# Designing a nanobody against a pyridoxamine 5'-phosphate oxidase family protein

Target, from *Georgenia yuyongxinii*: MSIKVEVAELGAAMAEHDFAYLLSPGQERPHVVALVPRLVGGELVLDSPGRSALALAGDHPAVTLVFPPRQASGFTLIVDGVVRAVDAESDSSGVPTLTVVPAHAILHRPAVRTS

Starting nanobody, numbered sequentially like the target: QVQLVESGGGLVQPGGSLRLSCAASGFTSKFSQRAWFRQAPGKEREGVSWLNGLSGSTTYVDSVKDRFTISRHNANNTVYLQMNMLKPEDTAIYYCAAARILLLGKAPEDFDYWGQGTQVTVSS

The two are predicted to dock like this:
């Protein structure tokens, strides 16, 4: 089951989740790292995404963030976006960042059978 | 202070080769985007080649693809442009450029630092 989430409502959807996995396209399989995205001015700021995610972002800017549900019966928030900027050295915090422009979002729940 | 210094320009016959160098100093960032641009008389400055400082991947404008190769030395201090099979239309001032933050744009305004340029002339 999938429900479209408008990009303008992304903040409200994200508030129901604790963290995300960043999926970066790799050569054969995606690279995956867990992080806590911040929504700043309609863009997703990803602090300390790791060396591999930083290296992949410029060459493969189409990325996905998967926010798992807090509870097994909840929805997964899936956000597709495009990396706009890669900063391996932040002026204010000293941490690397990725900035992602969200393009598409859904709430998704698999068919679950009660055992 | 960031400084970029190009070298290796000169006069060459059509079909010849040149290797341009761009030495960078004063960088405090671990990585950047590095690029070569060129400007022919009466034309706007155009991109030639780009190197992603994070991944090492390279991109070329179609007109130089398979003839030019951008590369870098270890510590990412020096970037090269190997130019093979040179044509009269490659005649231009060649500039190296660098950016601290990698933006996906490849236009001149996306680069923070510029060298003074080196002349390449391809003539019989």
């Amino acid at each position: 089951m999938s429900i479209k989430v408008e990009v303008a409502e992304l903040g409200a959807a994200m508030a129901e989740h604790d963290f995300a996995y960043l999926l970066s396209p790799g050569q054969e399989r995606p690279h995956v790292v867990a992080l806590v995205p911040r929504l700043v001015g309609g863009e997703l700021v990803l602090d300390s995404p790791g060396r591999s995610a930083l290296a992949l972002a410029g060459d493969h800017p189409a990325v996905t963030l998967v926010f798992p549900p807090r509870q097994a019966s909840g929805f997964t928030l899936i956000v597709d976006g495009v990396v706009r900027a890669v900063d391996a050295e932040s002026d204010s915090s000293g941490v690397p960042t990725l900035t992602v422009v969200p393009a598409h979002a859904i709430l998704h729940r698999p068919a679950v059978r009660t055992s | 202070q960031v400084q970029l210094v190009e070298s290796g320009g000169g006069l060459v016959q059509p079909g010849g080769s040149l290797r341009l160098s761009c030495a960078a100093s004063g960088f405090t960032s671990k990585f950047s985007q590095r690029a070569w641009f060129r400007q022919a008389p009466g034309k706007e400055r155009e991109g030639v080649s780009w190197l992603n400082g994070l991944s090492g991947s390279t991109t070329y404008v179609d007109s130089v693809k398979d003839r030019f190769t951008i590369s870098r030395h270890n510590a990412n201090n020096t970037v090269y442009l190997q130019m093979n099979m040179l044509k009269p239309e490659d005649t231009a001032i060649y500039y190296c450029a660098a950016a601290r933050i990698l933006l996906l744009g490849k236009a001149p305004e996306d680069f923070d630092y510029w060298g003074q340029g080196t002349q390449v002339t391809v003539s019989s």

All structures and effects on binding here are computed, and none has been measured.

## Trial 1: I101G

Binder I101, in CDR3, lies against target A85 and D87. Swapping it for glycine is predicted to destabilize the complex severely, and the starting design stays. No reliable pose emerges, perhaps because glycine removes both the packing surface and a restraint on the loop.

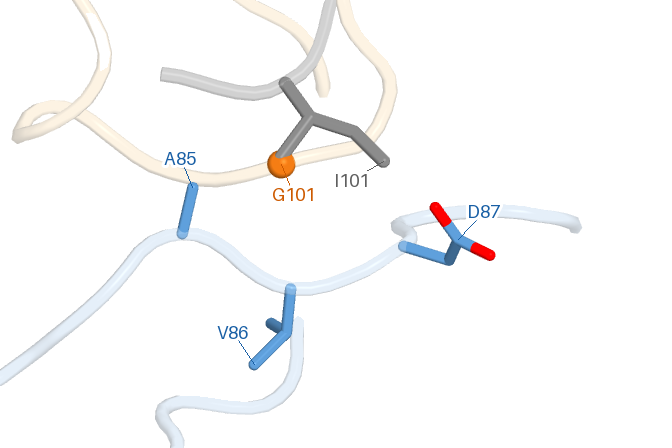
I101G beside target A85, V86 and D87, with the old side chain gray, the new one orange and target residues blue. These views use one predicted model apiece and draw its polar contacts as dashes; the text goes by what most predictions agree on, which may be fewer bonds.

## Trial 2: S29E

In CDR1, binder S29 grazes target E89. The swap to glutamate is predicted to be neutral and is dropped. E29 finds no steady partner, while binder K30 now meets target E89, suggesting that position 29 contributes little.

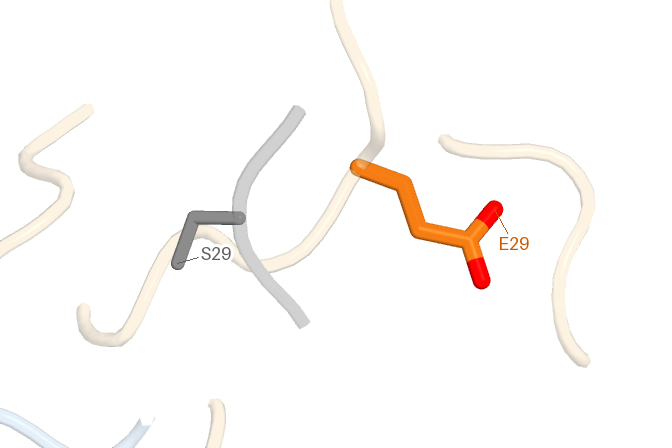
S29E, with the old binder overlaid on the new pose and no target residue near enough to draw.

## Trial 3: L54I and L104F

Binder L54, in CDR2, touches target V86, and binder L104, in CDR3, touches target P61 and V83. The double swap scores far below the starting design and is discarded. Its placement is uncertain. Either new shape might fit poorly, but their effects cannot be separated.

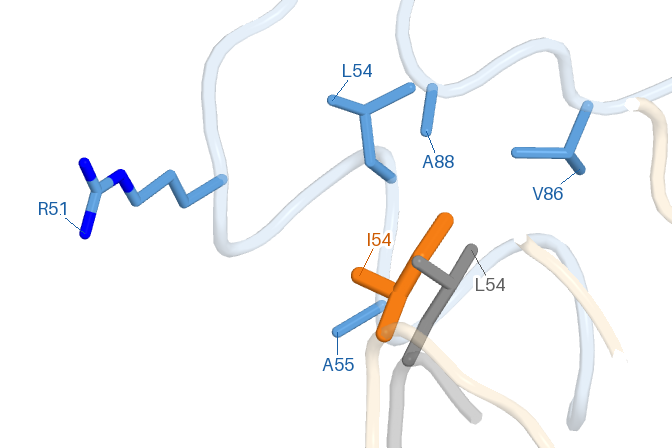
Binder L54I near target R51, L54, A55, V86 and A88.

## Trial 4: L104I

Here binder L104, the neighbor of target P61 and V83, changes alone. Predicted affinity is higher, and this design becomes the current lead. I104 contacts target G58, P61 and R84 and forms a backbone-to-backbone hydrogen bond with R84. Isoleucine branches near the backbone and favors an extended conformation, which may help it pair with the target's strand.

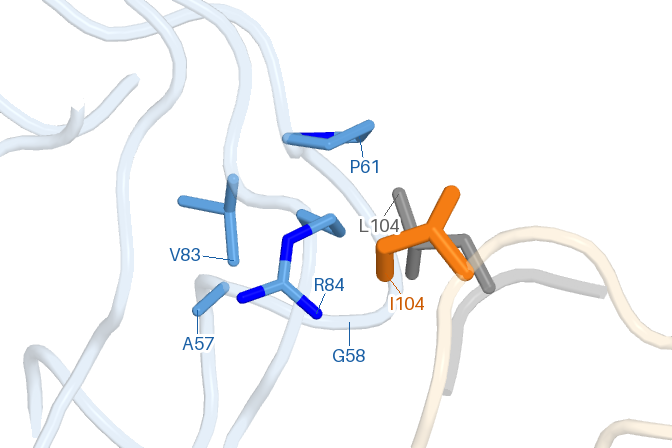
L104I among target A57, G58, P61, V83 and R84.

## Trial 5: L103Y

Binder L103 rests on target A85. Tyrosine is predicted to stabilize the complex, so the swap is kept. Y103 has the same partner, and its ring may cover that small alanine more fully. Elsewhere, binder S55 gains contact with target A55, and binder S29 leaves target E89.

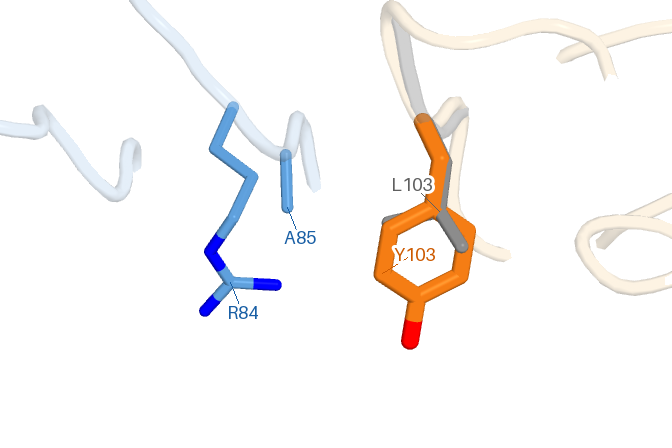
L103Y beside target R84 and A85.

## Trial 6: I101V and G105D

In the current lead, binder I101 touches target D87, while G105, also in CDR3, has no steady partner. The pair scores about level with the lead and is not kept. V101 still meets D87, and D105 engages nothing. Binder L54 shifts from target V86 and A88 to the target's own L54. Valine may preserve the branched bulk that glycine lacks.

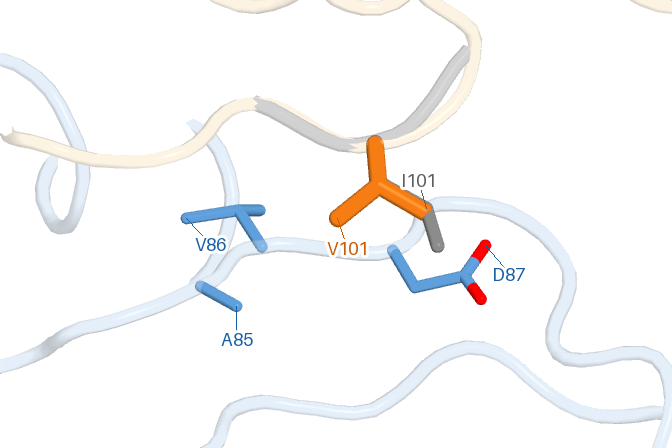
I101V beside target A85, V86 and D87.

## Trial 7: N52G and S55Y

Binder N52 and S55, in CDR2, both hydrogen-bond to target D59, and S55 also touches target A55. Swapping both is expected to hurt greatly, so the lead stands. The model cannot place the variant with confidence. Losing two small hydrogen-bond donors around the aspartate is a plausible cause, though neither swap is isolated.

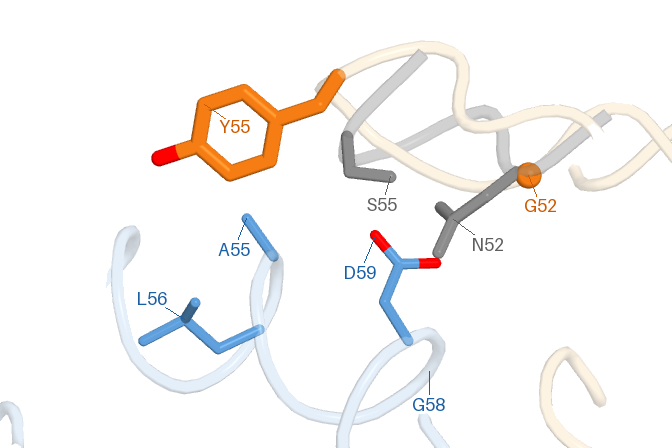
S55Y and N52G near target A55, L56, G58 and D59, with the variant overlaid on the earlier design's pose.

## Trial 8: Q33A and D110N

Neither binder Q33, in CDR1, nor binder D110, in CDR3, holds a steady contact with the target. Together the swaps are predicted to be beneficial, and both enter the lead. The new residues also stay clear of the target, but binder R100 gains a hydrogen bond to the backbone of target E89, while binder S55 leaves target A55. The effect seems indirect, perhaps through loop shape or less negative charge facing an acidic site.

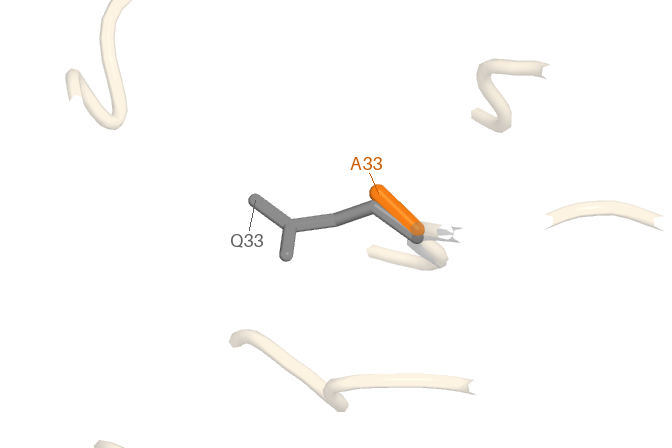
Q33A, with no target residue near enough to draw.

## Trial 9: S57L and R100N

Binder S57, in CDR2, hydrogen-bonds to target D59. Binder R100 forms a salt bridge with target D87, bonds to the backbone of E89 and touches S90. With both swapped, predicted affinity is much lower, and the lead is unchanged. L57 meets D59 without a hydrogen bond, and N100 only brushes target V86, D87 and A88. Binder S55 regains target A55, but the lost polar interactions probably matter more.

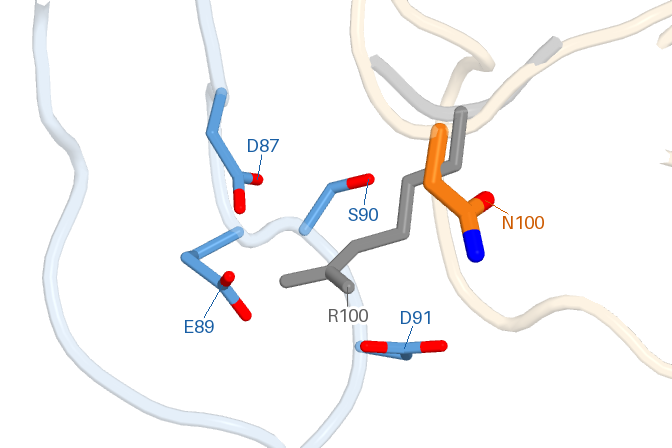
R100N near target D87, E89, S90 and D91.

## Trial 10: S32K and Y103G

Binder S32, in CDR1, lightly touches target V86 and A88, and binder Y103 covers target A85. This pair is predicted to be strongly deleterious and is set aside. No dependable pose results. Lysine may crowd the interface, glycine may leave A85 uncovered, or both.

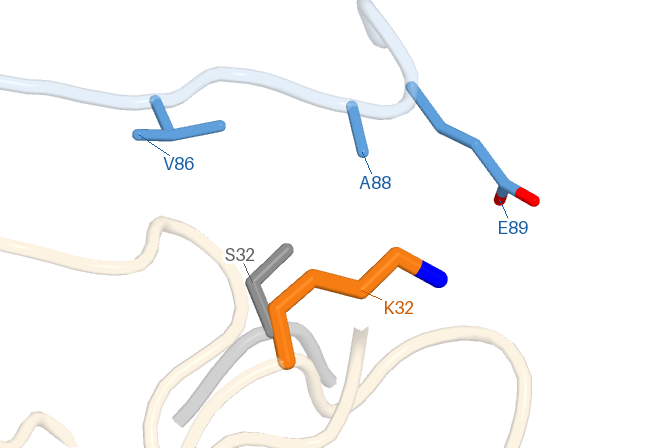
S32K near target V86, A88 and E89.

## Trial 11: L102M

Binder L102, in CDR3, lies against target V86 and shares a backbone hydrogen bond with it. Methionine scores below the current lead, so leucine stays. M102 keeps both interactions and reaches target G58. Binder S55 gains target A55, while binder L54 moves from target V86 to target L54. The longer, more flexible side chain may disturb the packing around V86.

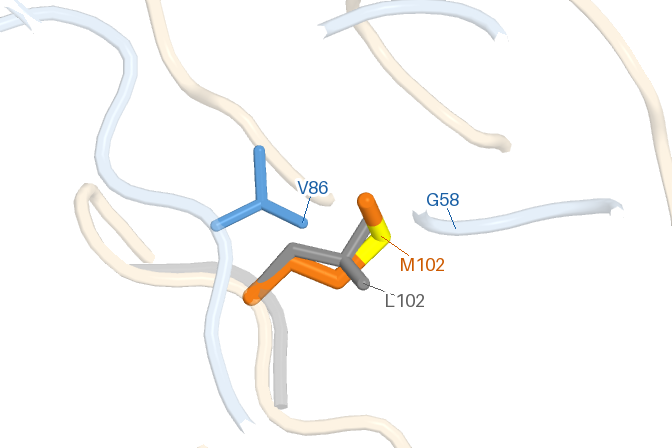
L102M beside target G58 and V86.

## Trial 12: S55I

Binder S55 hydrogen-bonds to target D59 in the lead. Isoleucine is predicted to destabilize the complex sharply and is rejected. I55 touches target A55 but cannot bond to D59. Together with the tyrosine in trial 7, this suggests that the position needs a small polar side chain.

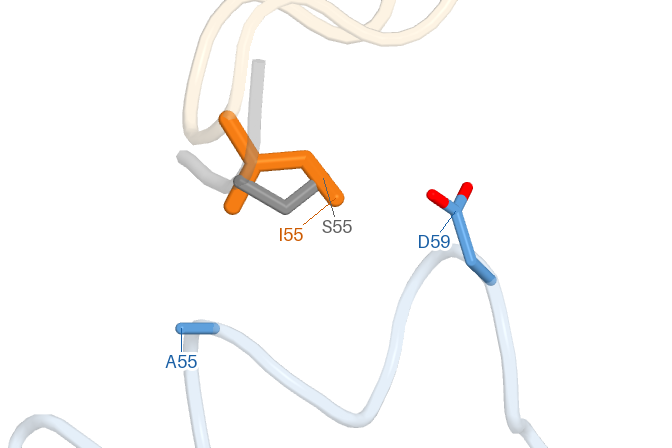
S55I beside target A55 and D59.

## Trial 13: L102T

This swap puts threonine in place of binder L102, the side-chain and backbone partner of target V86. It is expected to hurt badly, and the lead is retained. The binder's position becomes uncertain. Threonine is shorter and more polar, so it probably cannot supply leucine's hydrophobic contact.

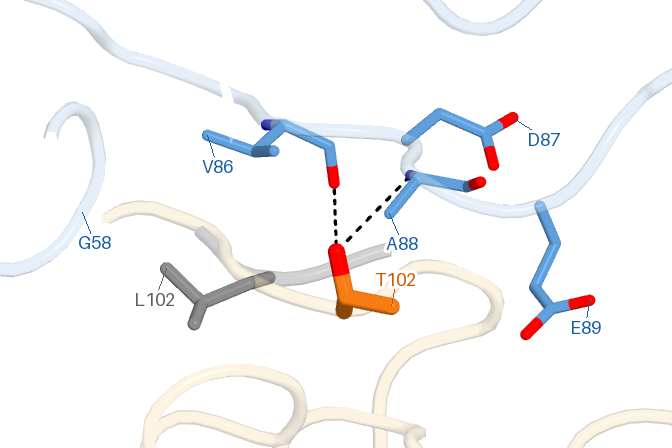
L102T near target G58, V86, D87, A88 and E89.

## Trial 14: F31L and G105D

Binder F31, in CDR1, and binder G105 both lack steady target contacts. The pair scores above the current lead and is carried forward. Neither new residue engages the target, and binder R100 loses its bond to the backbone of target E89, so the contacts do not explain the gain. G105D also appears in the neutral trial 6, but with a different companion, leaving the credit unresolved.

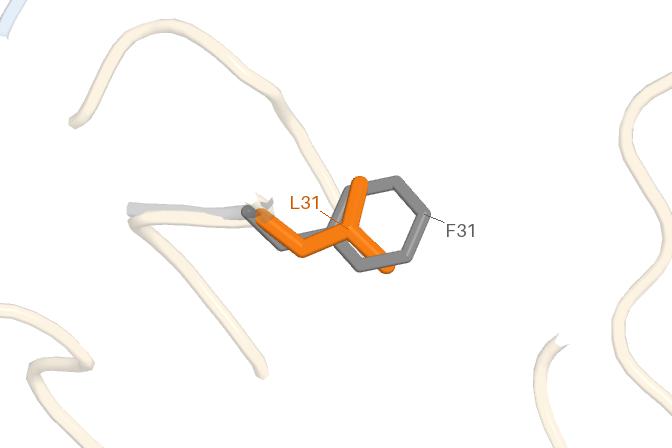
F31L, with no target residue near enough to draw.

## Trial 15: L102F

Binder L102, still paired with target V86, becomes phenylalanine. Predicted affinity is far lower, and the swap is dropped. F102 keeps the V86 interactions and adds target G58. Binder L54 gains target L54, and a hydrogen bond to target E89 is lost from binder K30 as R100 gains one. Since methionine and threonine also fare worse, the site seems to prefer leucine's particular size and shape.

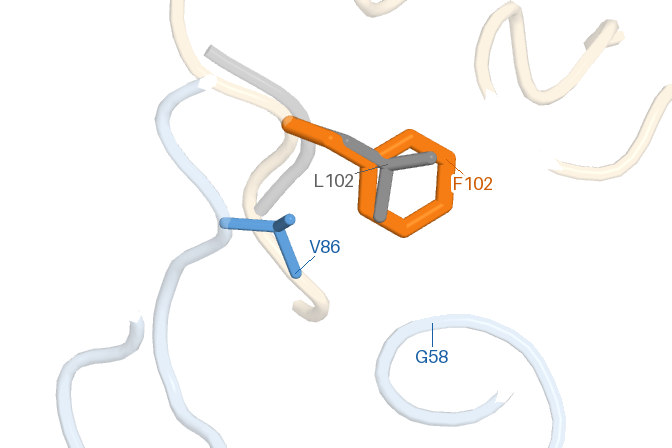
L102F beside target G58 and V86.

## Trial 16: K30R

Binder K30 hydrogen-bonds through its backbone to target E89. Arginine is predicted to make little difference, so lysine remains. R30 makes the same bond, as might be expected when the charge is conserved and the interaction uses the main chain.

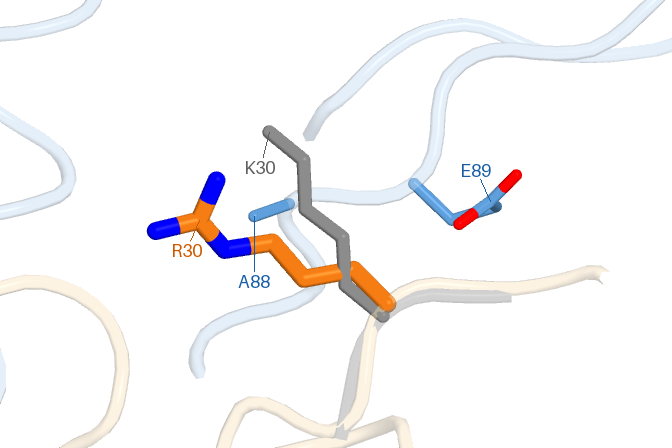
K30R near target A88 and E89.

## What this target wants from a binder

The best design is the lead from trial 14, carrying F31L, Q33A, L103Y, L104I, G105D and D110N. It scores far above the start, and its modelled interface is confident.

Final sequence: QVQLVESGGGLVQPGGSLRLSCAASGFTSKLSARAWFRQAPGKEREGVSWLNGLSGSTTYVDSVKDRFTISRHNANNTVYLQMNMLKPEDTAIYYCAAARILYIDKAPENFDYWGQGTQVTVSS

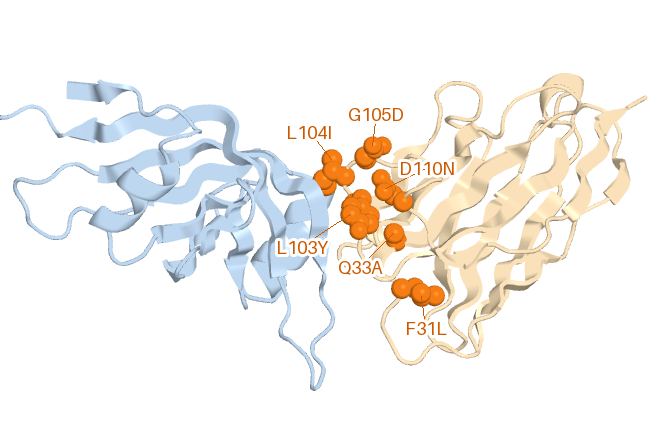
The final complex, with the target pale blue, the binder pale orange and side chains that differ from the start as orange spheres.

The predictions favor a CDR3 that runs along the target's V83–D87 strand, with backbone hydrogen bonds from binder L102 to target V86 and from binder I104 to target R84. They favor a branched hydrophobic residue at 101, leucine at 102, tyrosine over leucine at 103 and isoleucine over leucine at 104. Binder L54 adds nonpolar contact with target V86 and A88.

Around this core, the predictions favor polar partners for the target's acidic residues. Binder N52, S55 and S57 hydrogen-bond to D59 on the target's helix, and binder R100 forms a salt bridge with target D87. Of these positions, only 55 is tested alone.

The changes predicted to be worth avoiding are glycine at 101, bulky residues at 55, and methionine, threonine or phenylalanine at 102. Extra contacts do not appear to compensate for a poor fit or a lost hydrogen bond to target D59. Positions 29 and 30 tolerate the swaps tried, and paired swaps at residues without target contacts can still raise predicted affinity.